Designing a minibinder for a phage gp6-like head-tail connector protein

The target is a phage gp6-like head-tail connector protein, with the sequence: MNAIPTDQGMQHLRADDDDRDYVELLLSAAEDSAAQFMNRRFYADPDLLGEAVLDGTAGVDPIVINPSVRAACLLILGSLYSNREDVVVGAGSTELPLGSRSLLTPYRIGMGV

The starting minibinder has the sequence: SNEDEIERLLRFLEFLREILRKLMEKAGIDEDVFELDPNDPNFDPNSDEGQAAILRRPIDEIEEEIEEKESQ

In silico complex, binder last:
Amino acid sequence: MNAIPTDQGMQHLRADDDDRDYVELLLSAAEDSAAQFMNRRFYADPDLLGEAVLDGTAGVDPIVINPSVRAACLLILGSLYSNREDVVVGAGSTELPLGSRSLLTPYRIGMGV
Amino acid sequence: SNEDEIERLLRFLEFLREILRKLMEKAGIDEDVFELDPNDPNFDPNSDEGQAAILRRPIDEIEEEIEEKESQ
């Protein structure tokens, strides 16, 4: 389950409703990318975070999603969606978009270890 | 294309500026004196004030990228 509602991703992309399942998939990939960069998991709200902690699945220093992380995920989503519609697979398909690193870096843990 | 990339960056810049505006309003921050040091031991990236400070750098970066692309 994504922390960002699919409707927010749809609105951000101005996507056709026919692309809803595809946008949901790409949003999941964007959230995974942000989580990997921060080296921490994030959750939609404190209740879901608390459940993950009790289950032992939250890892180290989990967070509730905030505006910076949400913005970074939407920026990554936009990059993934744009590249998918262009059949040319190009450079930067695995790199975080400009701006996303600045949004995520303050929440990153484990740097240097 | 360059024109498509500029348009996408402009839309995202507008999105970030709206988030910043709402955070500053909620926190009661005066835009003229707002300056936080991320290396300050009291810096809290989870506070409204801290989140607003974090947005300043990516906004600046995107503005500079747009200006550079427009000058080409």

Every structure and outcome here is computed rather than measured, with each effect judged by comparing predicted interfaces.

Round 1 changes the binder from R to Y at position 8 and from I to M at position 54, and its predicted hold on the target is about unchanged. In helix 1, R8 only grazes the target, whereas Y8 hydrogen bonds to target H12 and rests against target L75. In helix 3, I54 contacts target P106 and Y107, but M54 keeps only P106. A gain and a loss may cancel, or neither may matter much. The starting design remains the parent, the best design so far, on which the next mutations are made.

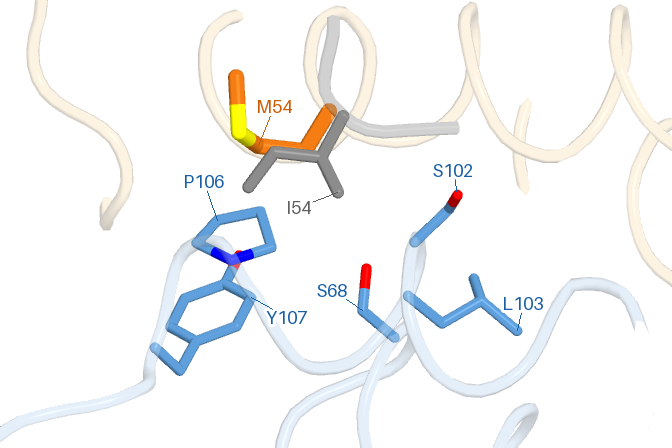
I to M at position 54 is shown near target P106 and Y107, with the old side chain gray, the new one orange and target residues blue. Here and below, any dashes link polar atoms that lie close in one sampled model; the description keeps to bonds found in a majority of the models.

In round 2, with E to D at position 61, predicted binding is weaker than for the parent. The binder's E61, in helix 3, hydrogen bonds to target S102. Aspartate keeps the charge but is one carbon shorter, so it may fail to reach, although the variant's placement is too uncertain to confirm this. E61 stays.

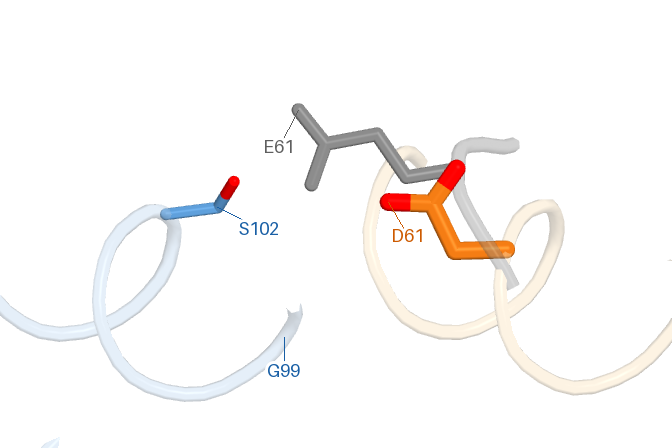
E to D at position 61, with target G99 and S102.

Round 3 tries Q to D at position 51, and the modelled association is strongly disfavored relative to the parent. Q51, in binder helix 3, lies against target P67. The variant has no reliable bound structure, but a short, charged side chain plausibly pays a price for shedding water beside a nonpolar proline ring. The mutation is dropped.

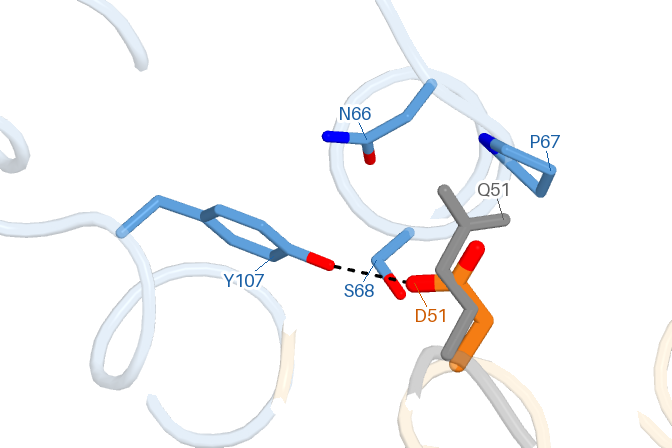
Q to D at position 51, with target N66, P67, S68 and Y107.

In round 4, I to L at position 54 improves predicted binding. Leucine keeps the contact with target P106 and loses the one with Y107, while the binder's F12 and L16 both gain contact with target L103. Moving the side chain's branch away from the backbone suits a helix and may let the neighboring nonpolar surfaces settle together. This variant becomes the parent.

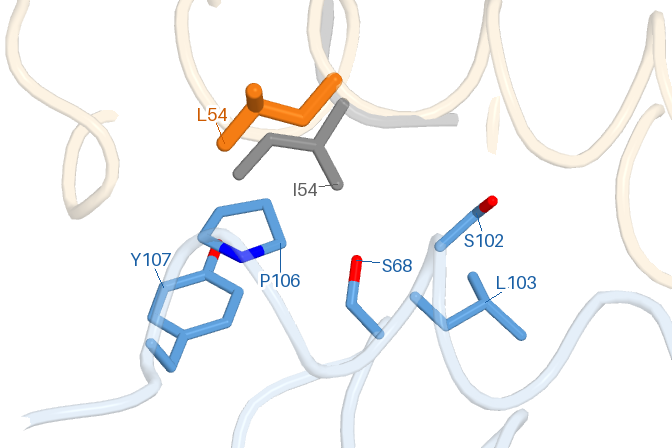
I to L at position 54, with target L103, P106 and Y107.

Round 5 makes E to K at position 65, and predicted binding goes down sharply. E65, in binder helix 3, leans on target L98. Lysine also has a nonpolar stretch that could do this, so the contact alone does not explain the loss. The reversed charge may be responsible, but the variant cannot be placed with confidence. E65 is kept.

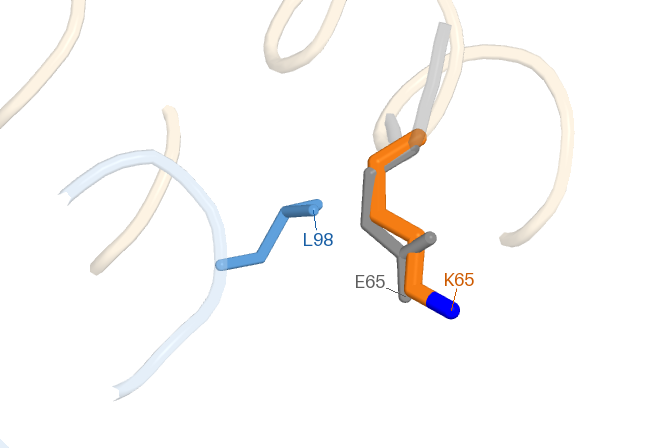
E to K at position 65 beside target L98, with the variant laid onto the parent's pose.

Round 6 pairs N to Y at position 46 with Q to H at position 51, and the computed hold on the target loosens greatly. In the parent, loop residue N46 brushes target Y107, and Q51 now only skims target N66, P67 and Y107. Two rings might crowd this area, but without a dependable structure neither mutation can be singled out. Both are discarded.

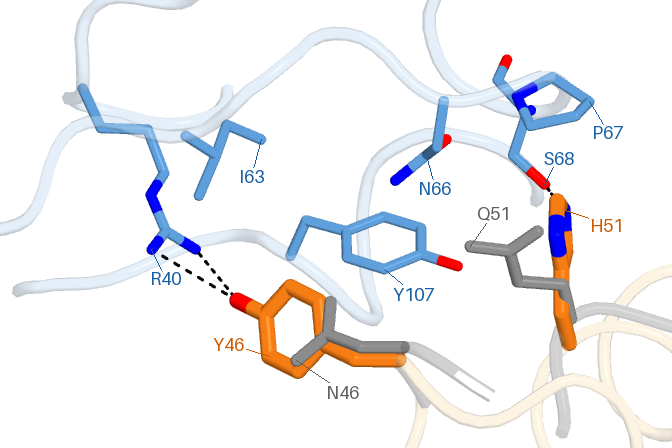
N to Y at position 46 and Q to H at position 51, with target N66, P67 and Y107.

In round 7, with I to F at position 19 and L to F at position 23, binding is predicted to be much weaker than for the parent. Both original residues sit in binder helix 1 and lightly touch target P67, with I19 also near target A71. Light contact need not mean there is room for an aromatic ring, though crowding is only a guess because the variant's position is unresolved. The parent stands.

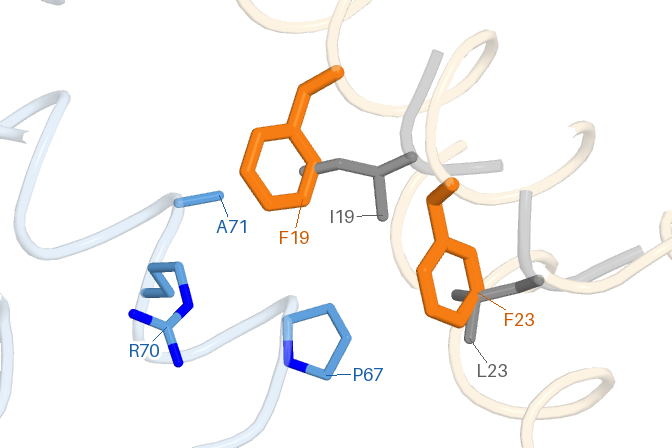
I to F at position 19 and L to F at position 23, with target P67, R70 and A71.

Round 8 combines L to F at position 23 with I to V at position 62, and the predicted association is heavily disfavored. I62, in binder helix 3, has no lasting contact with the target, so shortening it might affect the binder's own packing. No trustworthy complex emerges. F23 is common to this loss and the previous one, which makes it a suspect without isolating it. Neither mutation is kept.

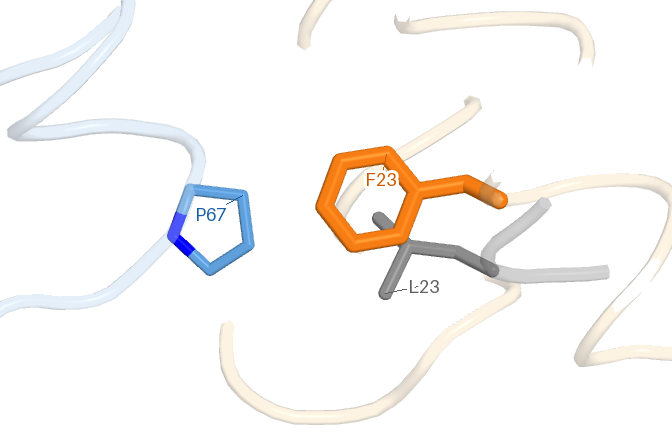
L to F at position 23, with target P67.

In round 9, L to Y at position 23 together with E to L at position 65 weakens predicted binding. The binder shifts: Y23 finds no steady partner, and L65 meets target L75 where E65 met L98. Binder R8 and R11 gain contacts around target H12, but binder F15 loses target A71 and L74, and binder F12 loses target L103. The new contacts apparently do not repay the lost nonpolar packing, and the parent is retained.

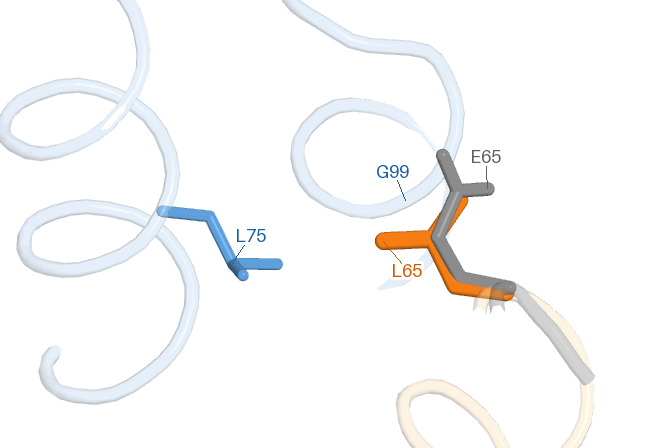
E to L at position 65 near target L75 and G99, with the old binder laid onto the new pose.

Round 10 makes Q to H at position 51 alone, and computed binding falls steeply. Where glutamine made only glancing contact, histidine sits against target N66, P67 and Y107 and hydrogen bonds to Y107. These contacts look like a gain and do not explain the result, a reminder that one well-placed side chain says little about the whole interface. The parent keeps Q51.

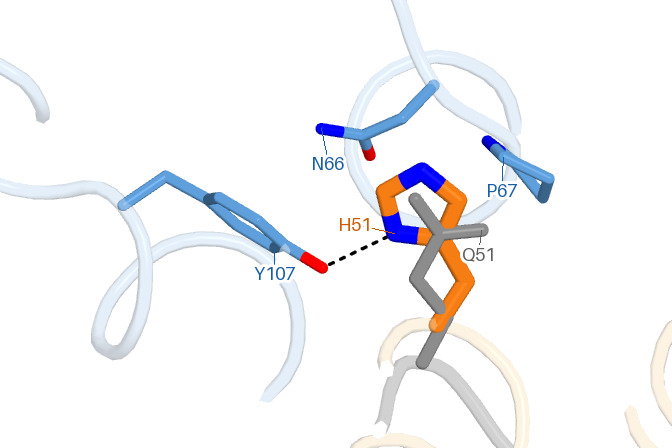
Q to H at position 51, with target N66, P67 and Y107.

Round 11 brings P to K at position 45 and P to A at position 58, and the binder's predicted grip loosens greatly. Its loop residue P45 rests on target Y107 and hydrogen bonds to it through the backbone, while P58 in helix 3 contacts target S102 and L103. Proline restricts the backbone, so losing P45 could slacken the loop. The variant has no reliable placement, however, and either mutation could contribute. Both are dropped.

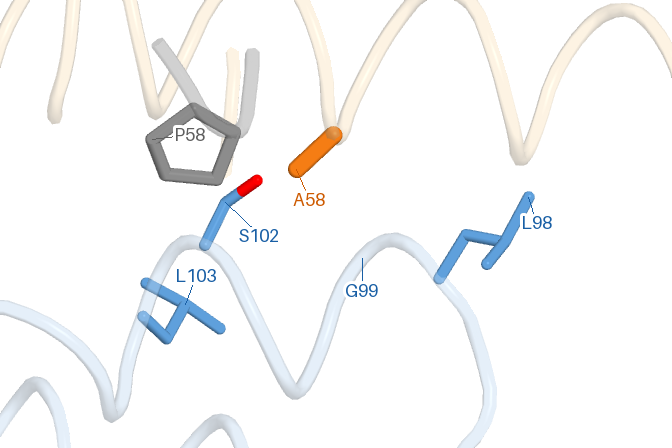
P to A at position 58, with target L98, G99, S102 and L103.

In round 12, with F to N at position 12 and Q to H at position 51, predicted binding is much stronger than for the parent. F12, in binder helix 1, touched target H12, A71, L75 and L103, while the smaller N12 touches only L75. Its neighbors take up the surface, with binder F15 gaining target H12 and L75, and binder L16 moving from target L103 to L75. Binder R11 also no longer sits close to the like charge of target R14. H51 contacts target N66 and P67 and hydrogen bonds to Y107.

Since H51 alone was a large predicted loss on the same parent, the mutation at position 12 makes the difference, perhaps by letting helix 1 seat more comfortably. Whether N12 would help without H51 is untested. Both pass into the new parent.

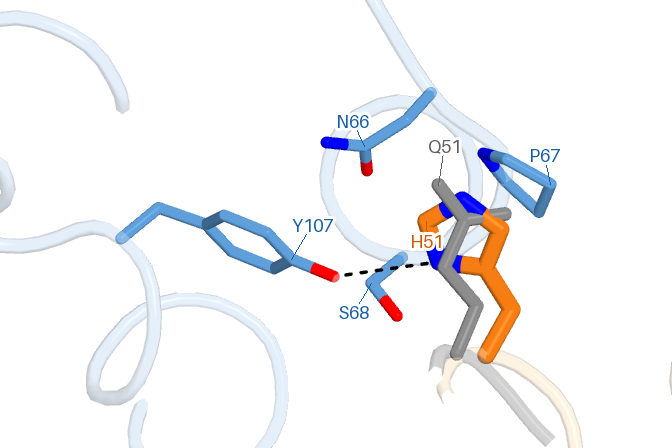
Q to H at position 51, with target N66, P67, S68 and Y107.

Round 13 tries N to V at position 46 and L to Y at position 54, and the modelled association is strongly disfavored relative to the parent. V46 loses the faint contacts with target N66 and Y107. Y54 reaches target Y107 as well as P106, and binder L23 gains target P67, but binder P45 no longer lies against Y107. The bulky tyrosine may compete with the loop for that ring, although V46 could also disturb the loop. Neither is carried forward.

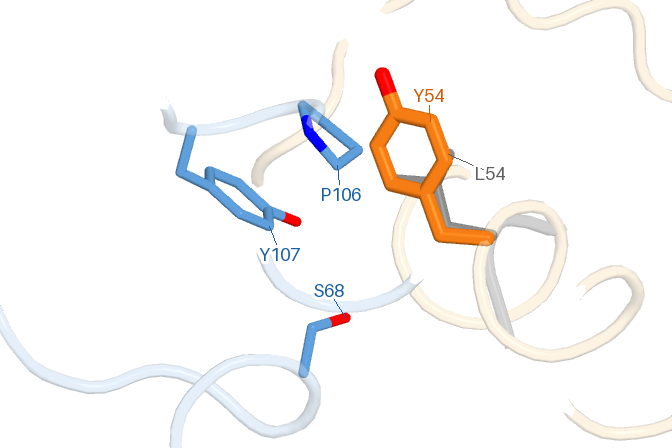
L to Y at position 54, with target S68, P106 and Y107.

In round 14, N to E at position 12 with P to A at position 58 improves predicted binding. E12 still contacts target L75, and A58 keeps target L103 while giving up G99. Binder H51 adds a hydrogen bond to target S68, and binder L54 and L55 gain target Y107 and L103 respectively. In exchange, binder I19 and R57 lose their packing against target A71 and S102. Alanine suits a helix better than proline and may help helix 3 lie along the target, but the credit cannot be divided. The pair enters the parent.

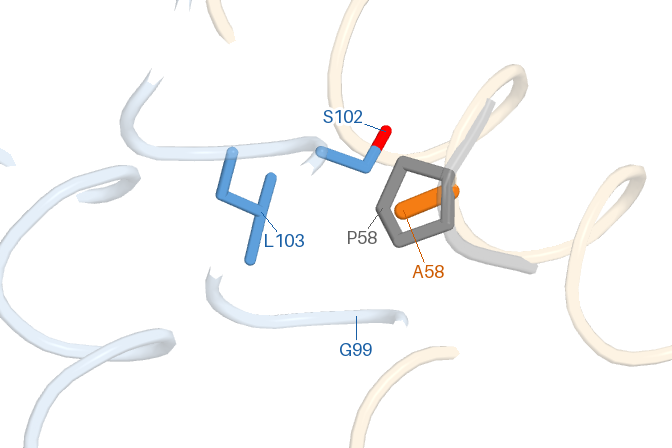
P to A at position 58, with target G99, S102 and L103.

Round 15 makes A to N at position 58, and expected binding drops a long way. A58 presents a methyl group to target L103. Asparagine is polar and less at home in a helix, so it probably suits this nonpolar spot poorly, though its own contacts cannot be read with confidence. A58 stays.

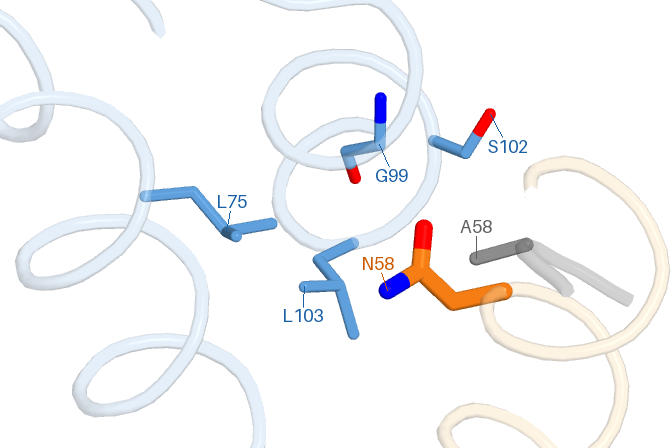
A to N at position 58, with target L75, G99, S102 and L103.

Round 16 combines H to Q at position 51 with E to P at position 65, and the predicted hold becomes far looser. Q51 retains target N66 but loses P67 and the hydrogen bonds to S68 and Y107. P65 still touches target L98, yet proline cannot donate a backbone hydrogen bond and may distort helix 3. Either change could account for the loss, and both are discarded.

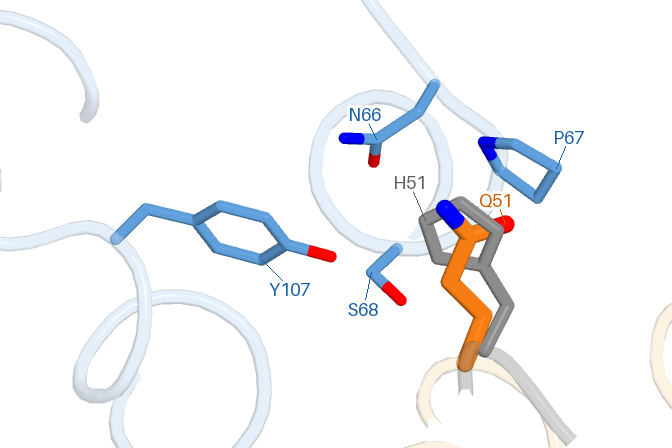
H to Q at position 51, with target N66, P67, S68 and Y107.

The best design overall comes from round 14 and is predicted to bind far better than the start, with a confidently modelled interface. It carries F to E at position 12, Q to H at position 51, I to L at position 54 and P to A at position 58.

Its sequence is: SNEDEIERLLRELEFLREILRKLMEKAGIDEDVFELDPNDPNFDPNSDEGHAALLRRAIDEIEEEIEEKESQ

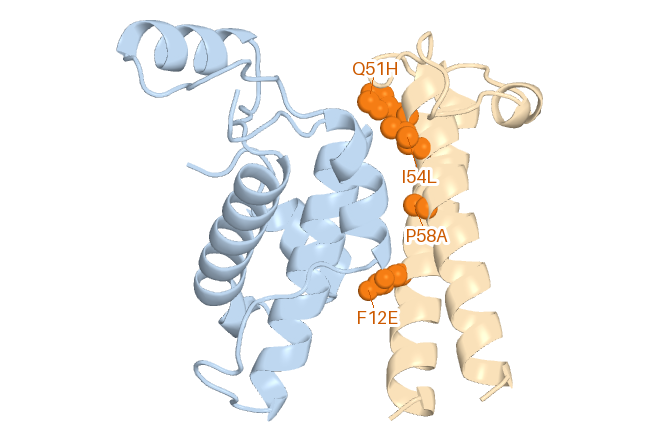
The whole final complex, with the target pale blue, the binder pale orange and the side chains that differ from the start as orange spheres.

For this target, the predictions favor nonpolar packing by two helices, supported by a few hydrogen bonds. On binder helix 1, aromatic F15 covers target H12, A71, L74 and L75, with L16 also on L75. Position 12 is favored as a polar residue, N or E, when position 51 is histidine, which in turn lies against target N66 and P67 and bonds to S68 and Y107. On helix 3, the predictions favor leucine at 54 against target P106 and Y107, and L55 and a small nonpolar residue at 58 against target L103. Glutamate is preferred at 61, where it joins binder R57 in bonding to target S102, and at 65, against target L98. In the binder's loop, P45 holds target Y107.

The predictions disfavor aspartate at binder positions 51 and 61, asparagine at 58, lysine at 65, and H51 while F12 remains. Aromatic residues at 19, 23, 46 or 54, lysine at 45, and leucine or proline at 65 also call for caution, though each was tried only alongside another mutation.